Biochemist: The target is the nucleoid-associated protein IPV69_06990, from bacteria. Target sequence: MPAMLAKARELQEKMKTMQEELVRRTVTAEAGGGMVEATCNGKMELVKLRIDKSKVDPNDTELIEDLTVAAVHAAQVKAANMAKAEMERIAGSLGLPPGVLPGM
The starting binder: SEEAFRRHAERLVREADEATDDPNEQLLALVLIAIRLAAEHPGISLERLREFVEERAAELRRKLPPEYAGSVDRNRDVAKDIVEQLR

Predicted structure:
């Protein structure tokens, strides 16, 4: 029982550290062949959006909006997968079964 | 014109507030509203667009749970940058 409590505390500390590090990691996705590029951090938060005016008419509002939603969604999926991979790595390092971590 | 811009901005904000209570959707909506206003009101200055973004971000900071304060700040900055890219 004391060894299990020590592992639980170590898990909590590793998860906290991981969450803090995920904010600093980024992933990028694009839509429309690079017309819009979205960058998210590991917590699925948008941190940058870029429109390539050489590829898209800046007045084509509907296209830009659609591509922005698509690019942000794709970046968020990548961020979720990155966070999931980090949770699995932490669980593995502590000898825990896959999928035992919160939000997994 | 400033009057047309203000009416459009108020309509878009109202539509976003009526469509969702989800903080992440509201934050993306801030960015999308900024894009539309910048594109559809070419006579409105970059300074005025950024003022709108700051005002809406302040509203969201008061409205959304406190744990979203950092997200509001990031989306505010994204919106300010994207309106500059469109100018």
Structures and binding outcomes alike are generated here by a structure prediction model, not measured at the bench.

The first candidate carries E40I+S71E. On binder helix 2, E40 only grazes the target's T61; on helix 4, S71 hydrogen-bonds to the target's E45. Does this variant bind the target more tightly than the baseline does?

Structural biologist: No, it is predicted to bind far less tightly, and the baseline stays. The model finds no reliable placement for it, so there are no new contacts to read. One likely factor is that E71 brings a negative charge to the target's equally negative E45.

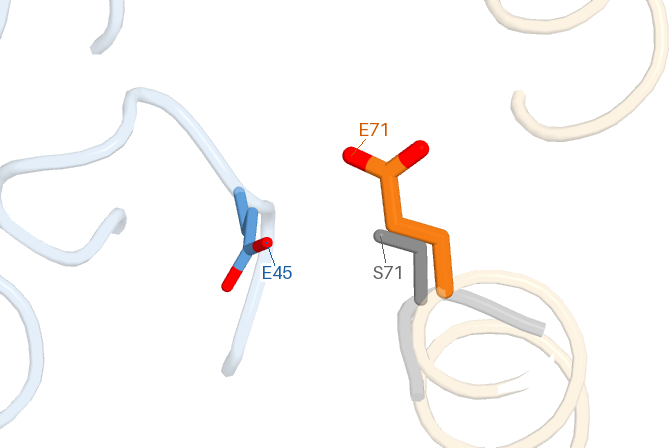
Close-up of S71E near the target's E45, with the old side chain in gray, the new one in orange and target residues in blue. Each close-up shows one of several predicted models, with close polar atoms joined by dashes; the description keeps to bonds found in a majority of the models.

Biochemist: Next is R36F+R74W. R36, on helix 2, packs on the target's T61 and forms a salt bridge with its E65. R74, on helix 4, forms a salt bridge with the target's E45. Is this candidate predicted to be an improvement on the baseline?

Structural biologist: No, a large step backward, so the baseline is unchanged. The predicted complex loses its definition. F36 cannot carry the positive charge that pairs with E65, which may well contribute, though the two edits are not separated.

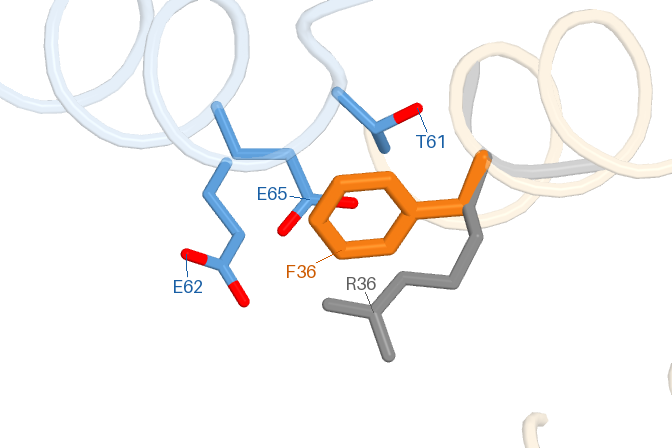
Close-up of R36F, laid onto the earlier design's pose, with the target's T61, E62 and E65.

Biochemist: Now three edits on helix 2: L28E+I35Q+R36F. L28 lightly touches the target's V72, I35 packs on its I64, and R36 keeps the contacts with T61 and E65. Does this weaken the predicted interaction?

Structural biologist: Yes, it weakens it greatly, and the baseline holds. No dependable arrangement comes out of the model. The likely trouble is polarity: E28 and Q35 put polar groups where the binder had greasy ones facing V72 and I64.

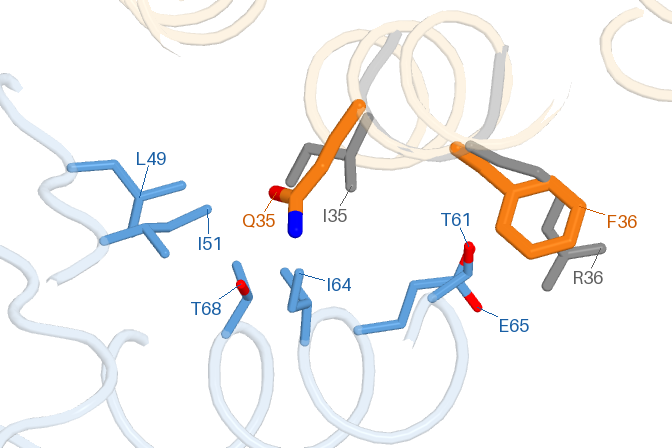
Close-up of I35Q and R36F, laid onto the earlier design's pose, with the target's L49, I51, T61, I64, E65 and T68.

Biochemist: The next candidate is A39S+E40D+S71D. A39, on helix 2, brushes the target's P58, N59 and T61; E40 grazes T61; S71 hydrogen-bonds to E45. Is it an improvement over the baseline?

Structural biologist: No, it's predicted to be a marked step backward, and it is set aside. The binder is not placed with confidence. D71 would again set a negative charge beside the target's E45, a plausible cause, but the edits at 39 and 40 can't be excluded.

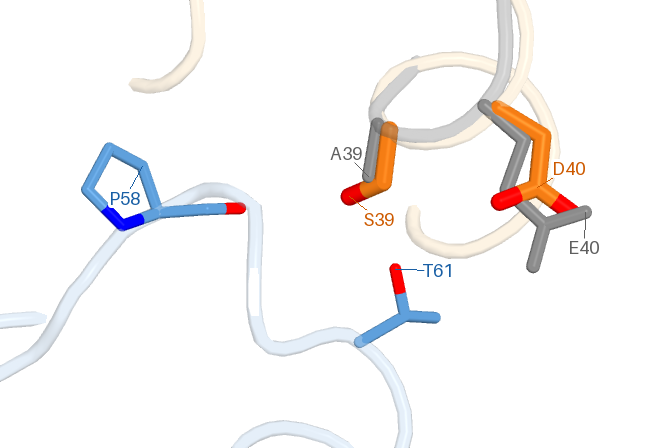
Close-up of A39S and E40D, laid onto the earlier design's pose, with the target's P58 and T61.

Biochemist: Then L28F+E51R. L28 still only skims the target's V72, and E51, on helix 3, has no steady target contact. Would this variant bind better or worse than the baseline?

Structural biologist: Better, by prediction, and it becomes the baseline. F28 now packs on the target's L46, T68, V69 and V72, while R51 still touches nothing steadily. The larger aromatic side chain probably helps by covering more of that greasy patch, though E51R came along with it.

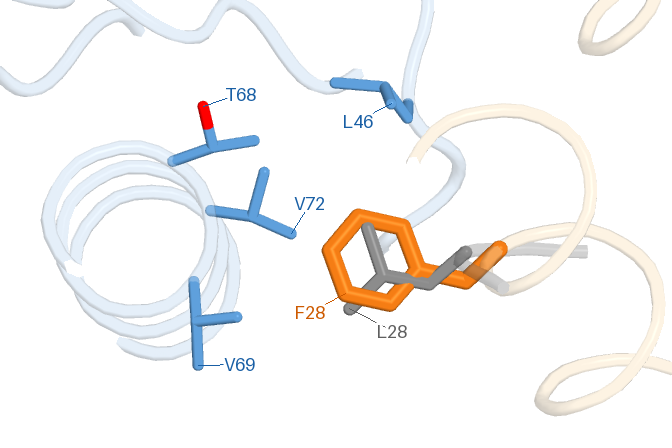
Close-up of L28F with the target's L46, T68, V69 and V72.

Biochemist: On that design, L32F+R74Q+D81L. L32, on helix 2, packs on the target's T68 and V69. R74 packs on E45, L46 and V47 and keeps its salt bridge with E45. D81, on helix 4, barely meets L49. Does the variant bind more tightly than the baseline?

Structural biologist: No, far less tightly in the model's view; the baseline remains. The pose is uncertain. F32 is bulkier than leucine and may not fit against T68 and V69, but any of the three edits could be responsible.

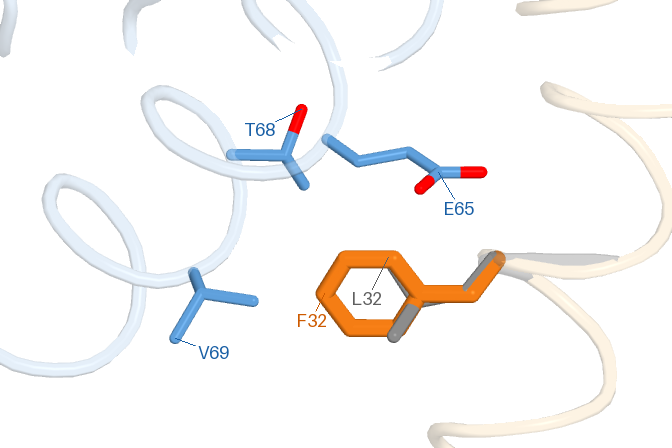
Close-up of L32F, laid onto the earlier design's pose, with the target's E65, T68 and V69.

Biochemist: What about L32Q+S71H+V78Y? L32 packs on the target's T68 and V69, S71 now lightly touches E45, and V78, on helix 4, packs on L46, V47 and L49. Is this predicted to be an improvement on the baseline?

Structural biologist: No, a severe step backward, and it is not carried forward. The model cannot settle the complex. Q32 is polar where leucine met V69, and Y78 is much larger than valine; either could plausibly hurt.

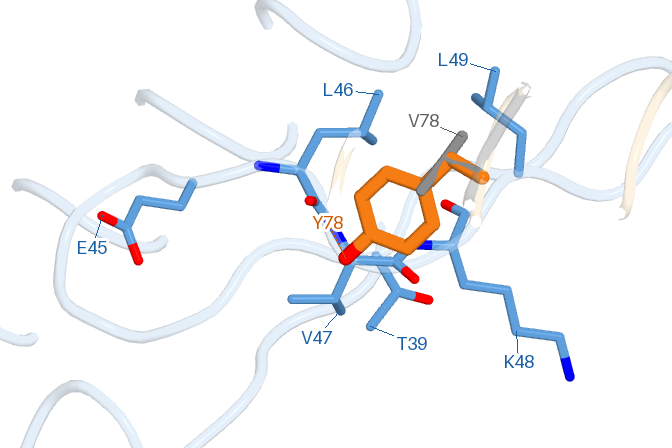
Close-up of V78Y, laid onto the earlier design's pose, with the target's T39, E45, L46, V47, K48 and L49.

Biochemist: Two helix 4 edits follow: I82V+V83A. I82 packs on the target's L49 and I51, while V83 has no steady target contact. Does this weaken the interaction?

Structural biologist: No, the interaction is predicted to tighten, and this is the new baseline. V82 keeps I51 but loses L49, A83 still makes no steady contact, and the unedited E40 gains a hydrogen bond to the target's T61. Two smaller side chains don't obviously explain a gain, so the cause stays open.

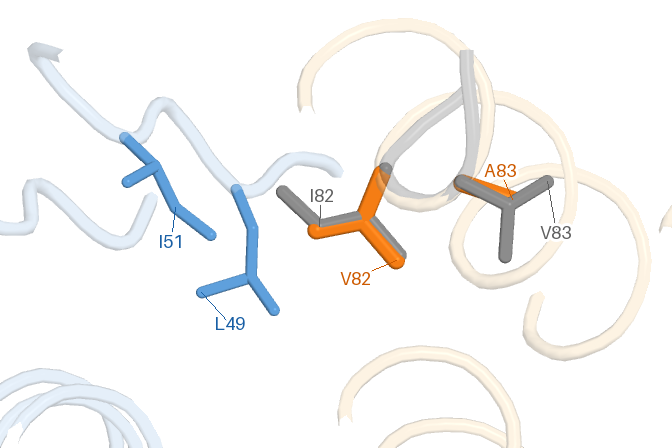
Close-up of I82V and V83A with the target's L49 and I51.

Biochemist: Now H8Q+T20S+R74H. H8, on helix 1, and T20, in a loop, have no steady target contact. R74 packs on the target's E45, L46 and V47 and has the salt bridge with E45. Is this variant an improvement over the baseline?

Structural biologist: Yes, a predicted improvement, and it is carried forward. H74 still packs on E45 and V47, without the salt bridge. E40 loses its hydrogen bond to T61, and V82 regains L49. The charge pairing with E45 therefore seems dispensable, at least in this combination.

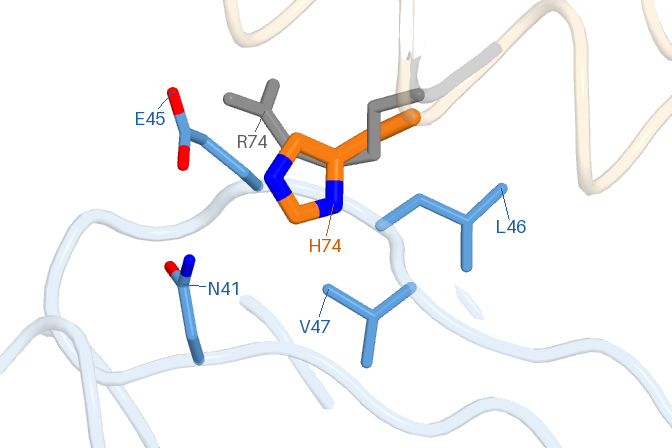
Close-up of R74H with the target's N41, E45, L46 and V47.

Biochemist: Next, I35S+Q85F. I35 packs on the target's I64 and T68. Q85, on helix 4, uses its side chain to hydrogen-bond to the backbone of L49 and I51, and its own backbone hydrogen-bonds to K53. Would this variant bind better or worse than the baseline?

Structural biologist: Far worse, according to the prediction, and the baseline stands. No trustworthy pose emerges. F85 has no side-chain group to replace those hydrogen bonds, and S35 is small and polar beside I64; both changes may count.

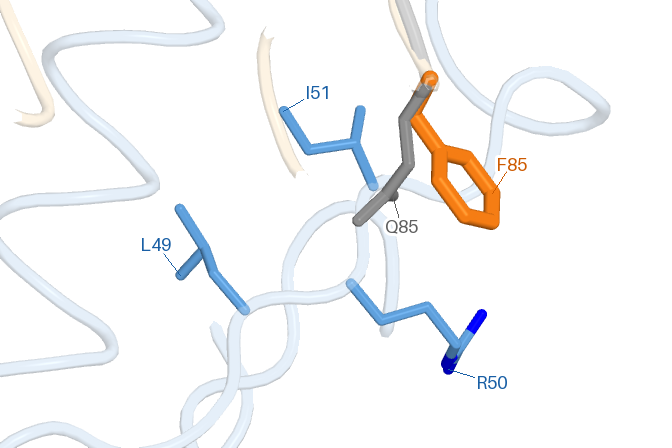
Close-up of Q85F, laid onto the earlier design's pose, with the target's L49, R50 and I51.

Biochemist: Then R36V+Q85L. R36 packs on the target's T61 and pairs with E65; Q85 holds the same hydrogen bonds to L49, I51 and K53. Does it bind more tightly than the baseline?

Structural biologist: No, much less tightly, the model predicts, so nothing changes in the baseline. The binder's position is left unresolved. Both new side chains are purely greasy, so the salt bridge and the side-chain hydrogen bonds are likely lost together.

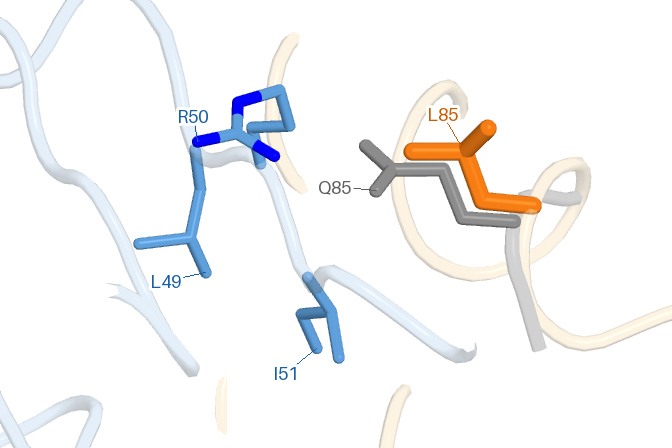
Close-up of Q85L, laid onto the earlier design's pose, with the target's L49, R50 and I51.

Biochemist: The next pair is N75F+Q85R. N75, on helix 4, only brushes the target's L46, and Q85 is bonded as before. Is this candidate predicted to be an improvement on the baseline?

Structural biologist: No, a steep step backward, and it is dropped. The binder moves to a different place: F75 packs on the target's M4, L5 and A8, while R85 packs on K16 and its backbone hydrogen-bonds to Q19. Setting R85 against K16 pairs like charges, which probably doesn't help.

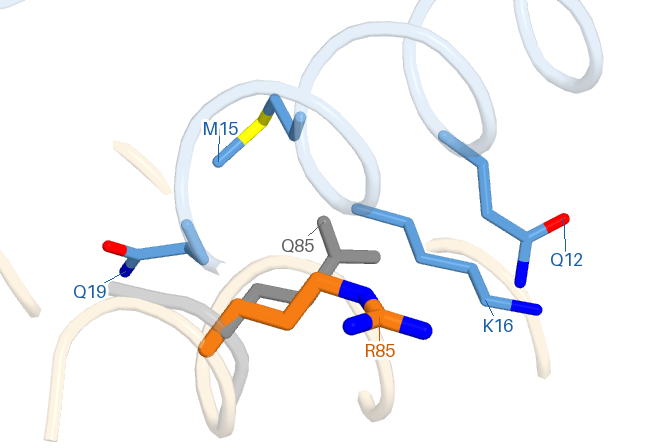
Close-up of Q85R, the old binder laid onto the new pose, with the target's Q12, M15, K16 and Q19.

Biochemist: Now F28K+A39I+V78I. F28 packs on the target's L46, T68, V69 and V72, A39 on T61, and V78 on L46 and V47. Does this weaken the interaction?

Structural biologist: Yes, the predicted weakening is large, and the baseline stays. K28 has no steady contact, I39 reaches N59, T61 and I64, and I78 holds L46 and V47 and adds K48. Elsewhere I35 loses I64 and V82 loses L49. A charged lysine suits that greasy patch poorly, a likely part of the loss.

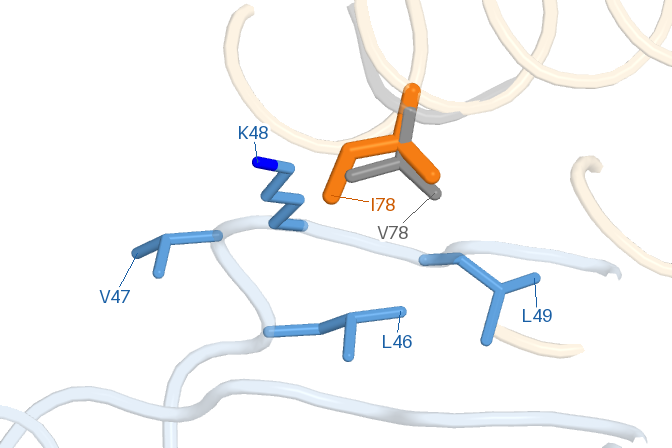
Close-up of V78I with the target's L46, V47, K48 and L49.

Biochemist: On helix 4, V78L+Q85E. V78 packs on the target's L46 and V47; Q85 keeps its hydrogen bonds to L49, I51 and K53. Is the variant an improvement over the baseline?

Structural biologist: No, it's predicted to be a big step backward, and the baseline is kept. The model offers no firm pose. E85 is close to glutamine in size but negatively charged, so the neutral amide may be what matters; V78L could also contribute.

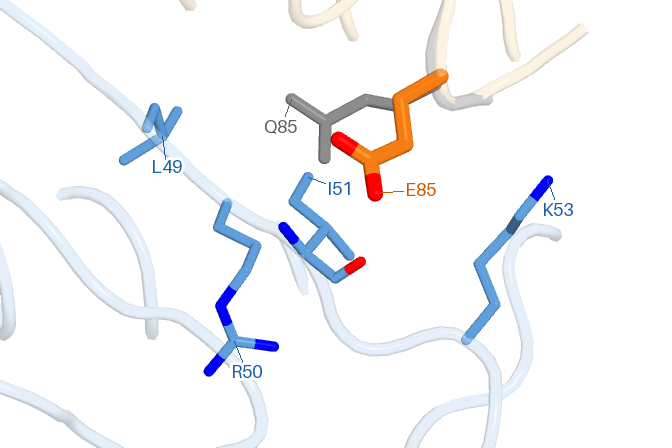
Close-up of Q85E, laid onto the earlier design's pose, with the target's L49, R50, I51 and K53.

Biochemist: Then N75M+Q85G. N75 barely meets the target's L46, and Q85 is bonded as described. Would this bind better or worse than the baseline?

Structural biologist: Much worse, by prediction; the baseline is untouched. The complex is again poorly defined. Glycine has no side chain to bond to the backbone of L49 and I51, which is the likeliest single factor.

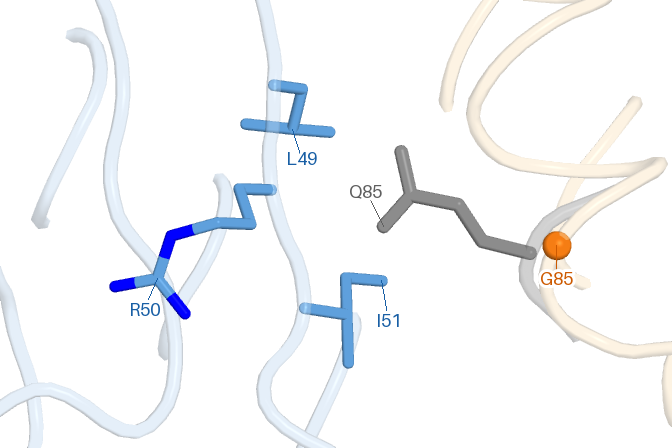
Close-up of Q85G, laid onto the earlier design's pose, with the target's L49, R50 and I51.

Biochemist: Next comes R36Q+E40V+V78I. R36 packs on the target's T61 and pairs with E65, E40 grazes T61, and V78 packs on L46 and V47. Does it bind more tightly than the baseline?

Structural biologist: No, far less tightly as modelled, and it goes no further. The binder cannot be placed confidently. Q36 is polar but uncharged, so it can't replace the salt bridge with E65, a probable contributor among three edits.

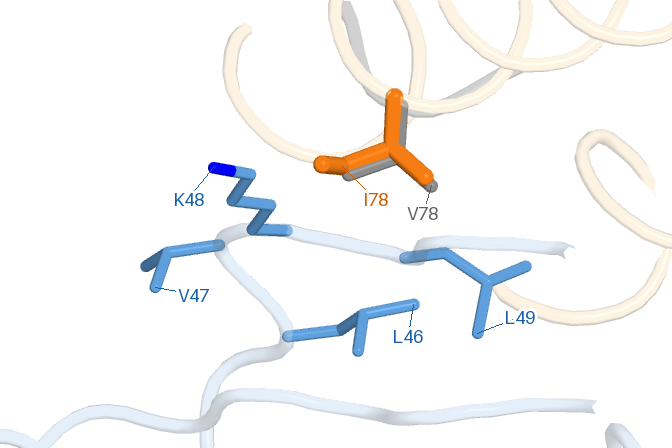
Close-up of V78I with the target's L46, V47, K48 and L49.

Biochemist: Now F28L+E40M, which returns position 28 to its starting residue. F28 packs on the target's L46, T68, V69 and V72; E40 lightly touches T61. Is it predicted to be an improvement on the baseline?

Structural biologist: Yes, an improvement, and it becomes the baseline. L28 packs only on V69, and M40 has no steady contact. L32 gains E65, while I35 loses T68 and both R36 and A39 lose their packing on T61. With fewer contacts overall, the contacts don't explain the gain.

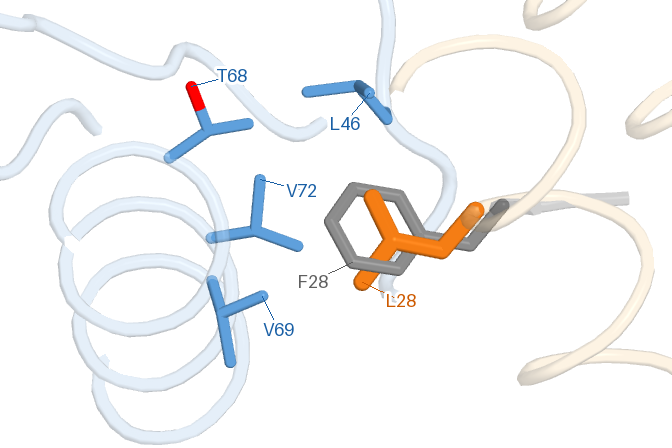
Close-up of F28L with the target's L46, T68, V69 and V72.

Biochemist: On that design, L28Y+I35R. L28 packs on the target's V69 and I35 on its I64. Does this weaken the interaction?

Structural biologist: Yes, it weakens it heavily in the prediction, and the baseline stays. No stable picture of the complex results. R35 places a positive charge where isoleucine met greasy I64, a likely problem, though Y28 may share the blame.

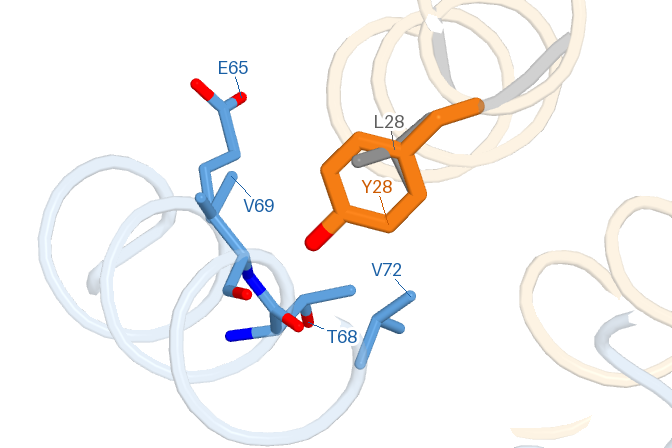
Close-up of L28Y, laid onto the earlier design's pose, with the target's E65, T68, V69 and V72.

Biochemist: And L28P+L32V+I35L? L28 packs on the target's V69, L32 on E65, T68 and V69, and I35 on I64. Is this an improvement over the baseline?

Structural biologist: No, it's a drastic step backward by prediction, and the baseline is retained. The model gives no confident placement. Proline fits badly inside a helix, so P28 may disturb helix 2 itself; the milder edits at 32 and 35 can't be judged from this.

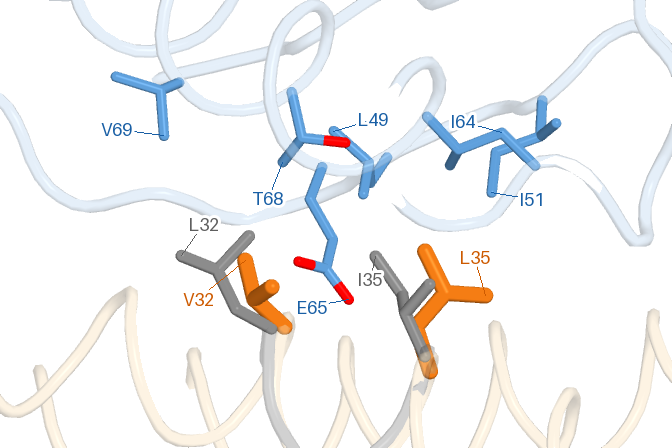
Close-up of I35L and L32V, laid onto the earlier design's pose, with the target's L49, I51, I64, E65, T68 and V69.

Biochemist: Which design is the best overall, and how does it differ from the start?

Structural biologist: The F28L+E40M candidate, predicted to be far better than the starting binder. It differs by H8Q, T20S, E40M, E51R, R74H, I82V and V83A. Its sequence: SEEAFRRQAERLVREADEASDDPNEQLLALVLIAIRLAAMHPGISLERLRRFVEERAAELRRKLPPEYAGSVDHNRDVAKDVAEQLR

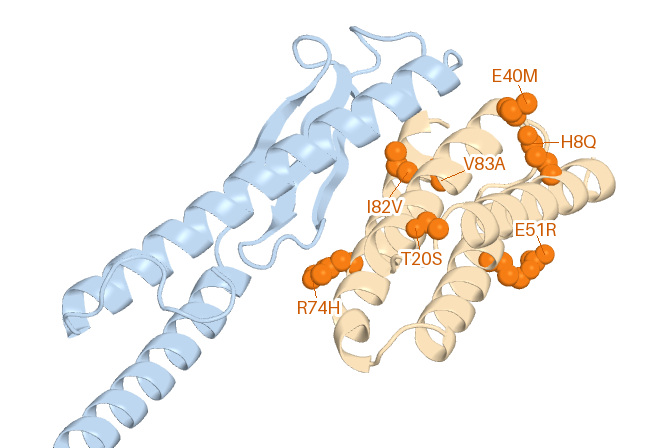
The whole final complex, target in pale blue and binder in pale orange, with the side chains that differ from the start as orange spheres.

Biochemist: What, then, does this target want from a binder?

Structural biologist: The predictions favor two binder helices with different jobs. On helix 2, keep greasy side chains at 28, 32 and 35, facing the target's I64, T68 and V69. Position 28 accepts leucine or phenylalanine in improving candidates; the ones with glutamate, lysine, tyrosine or proline there all fail. Keep R36 for the target's E65, since every candidate with phenylalanine, valine or glutamine there does much worse.

On helix 4, keep Q85, whose side chain bonds to the backbone of L49 and I51: phenylalanine, leucine, arginine, glutamate and glycine all appear in losing candidates. Keep V78 against L46 and V47, as isoleucine, leucine and tyrosine fare no better, and a small neutral S71 near E45, where added negative charge looks especially risky. Position 74 is more forgiving, since histidine appears in an improving candidate, and valine serves at 82 against I51.

Most of these edits are tested in combination, so the advice at any single position stays tentative. Some gains also come with edits that touch nothing on the target, so counting contacts alone is a poor guide.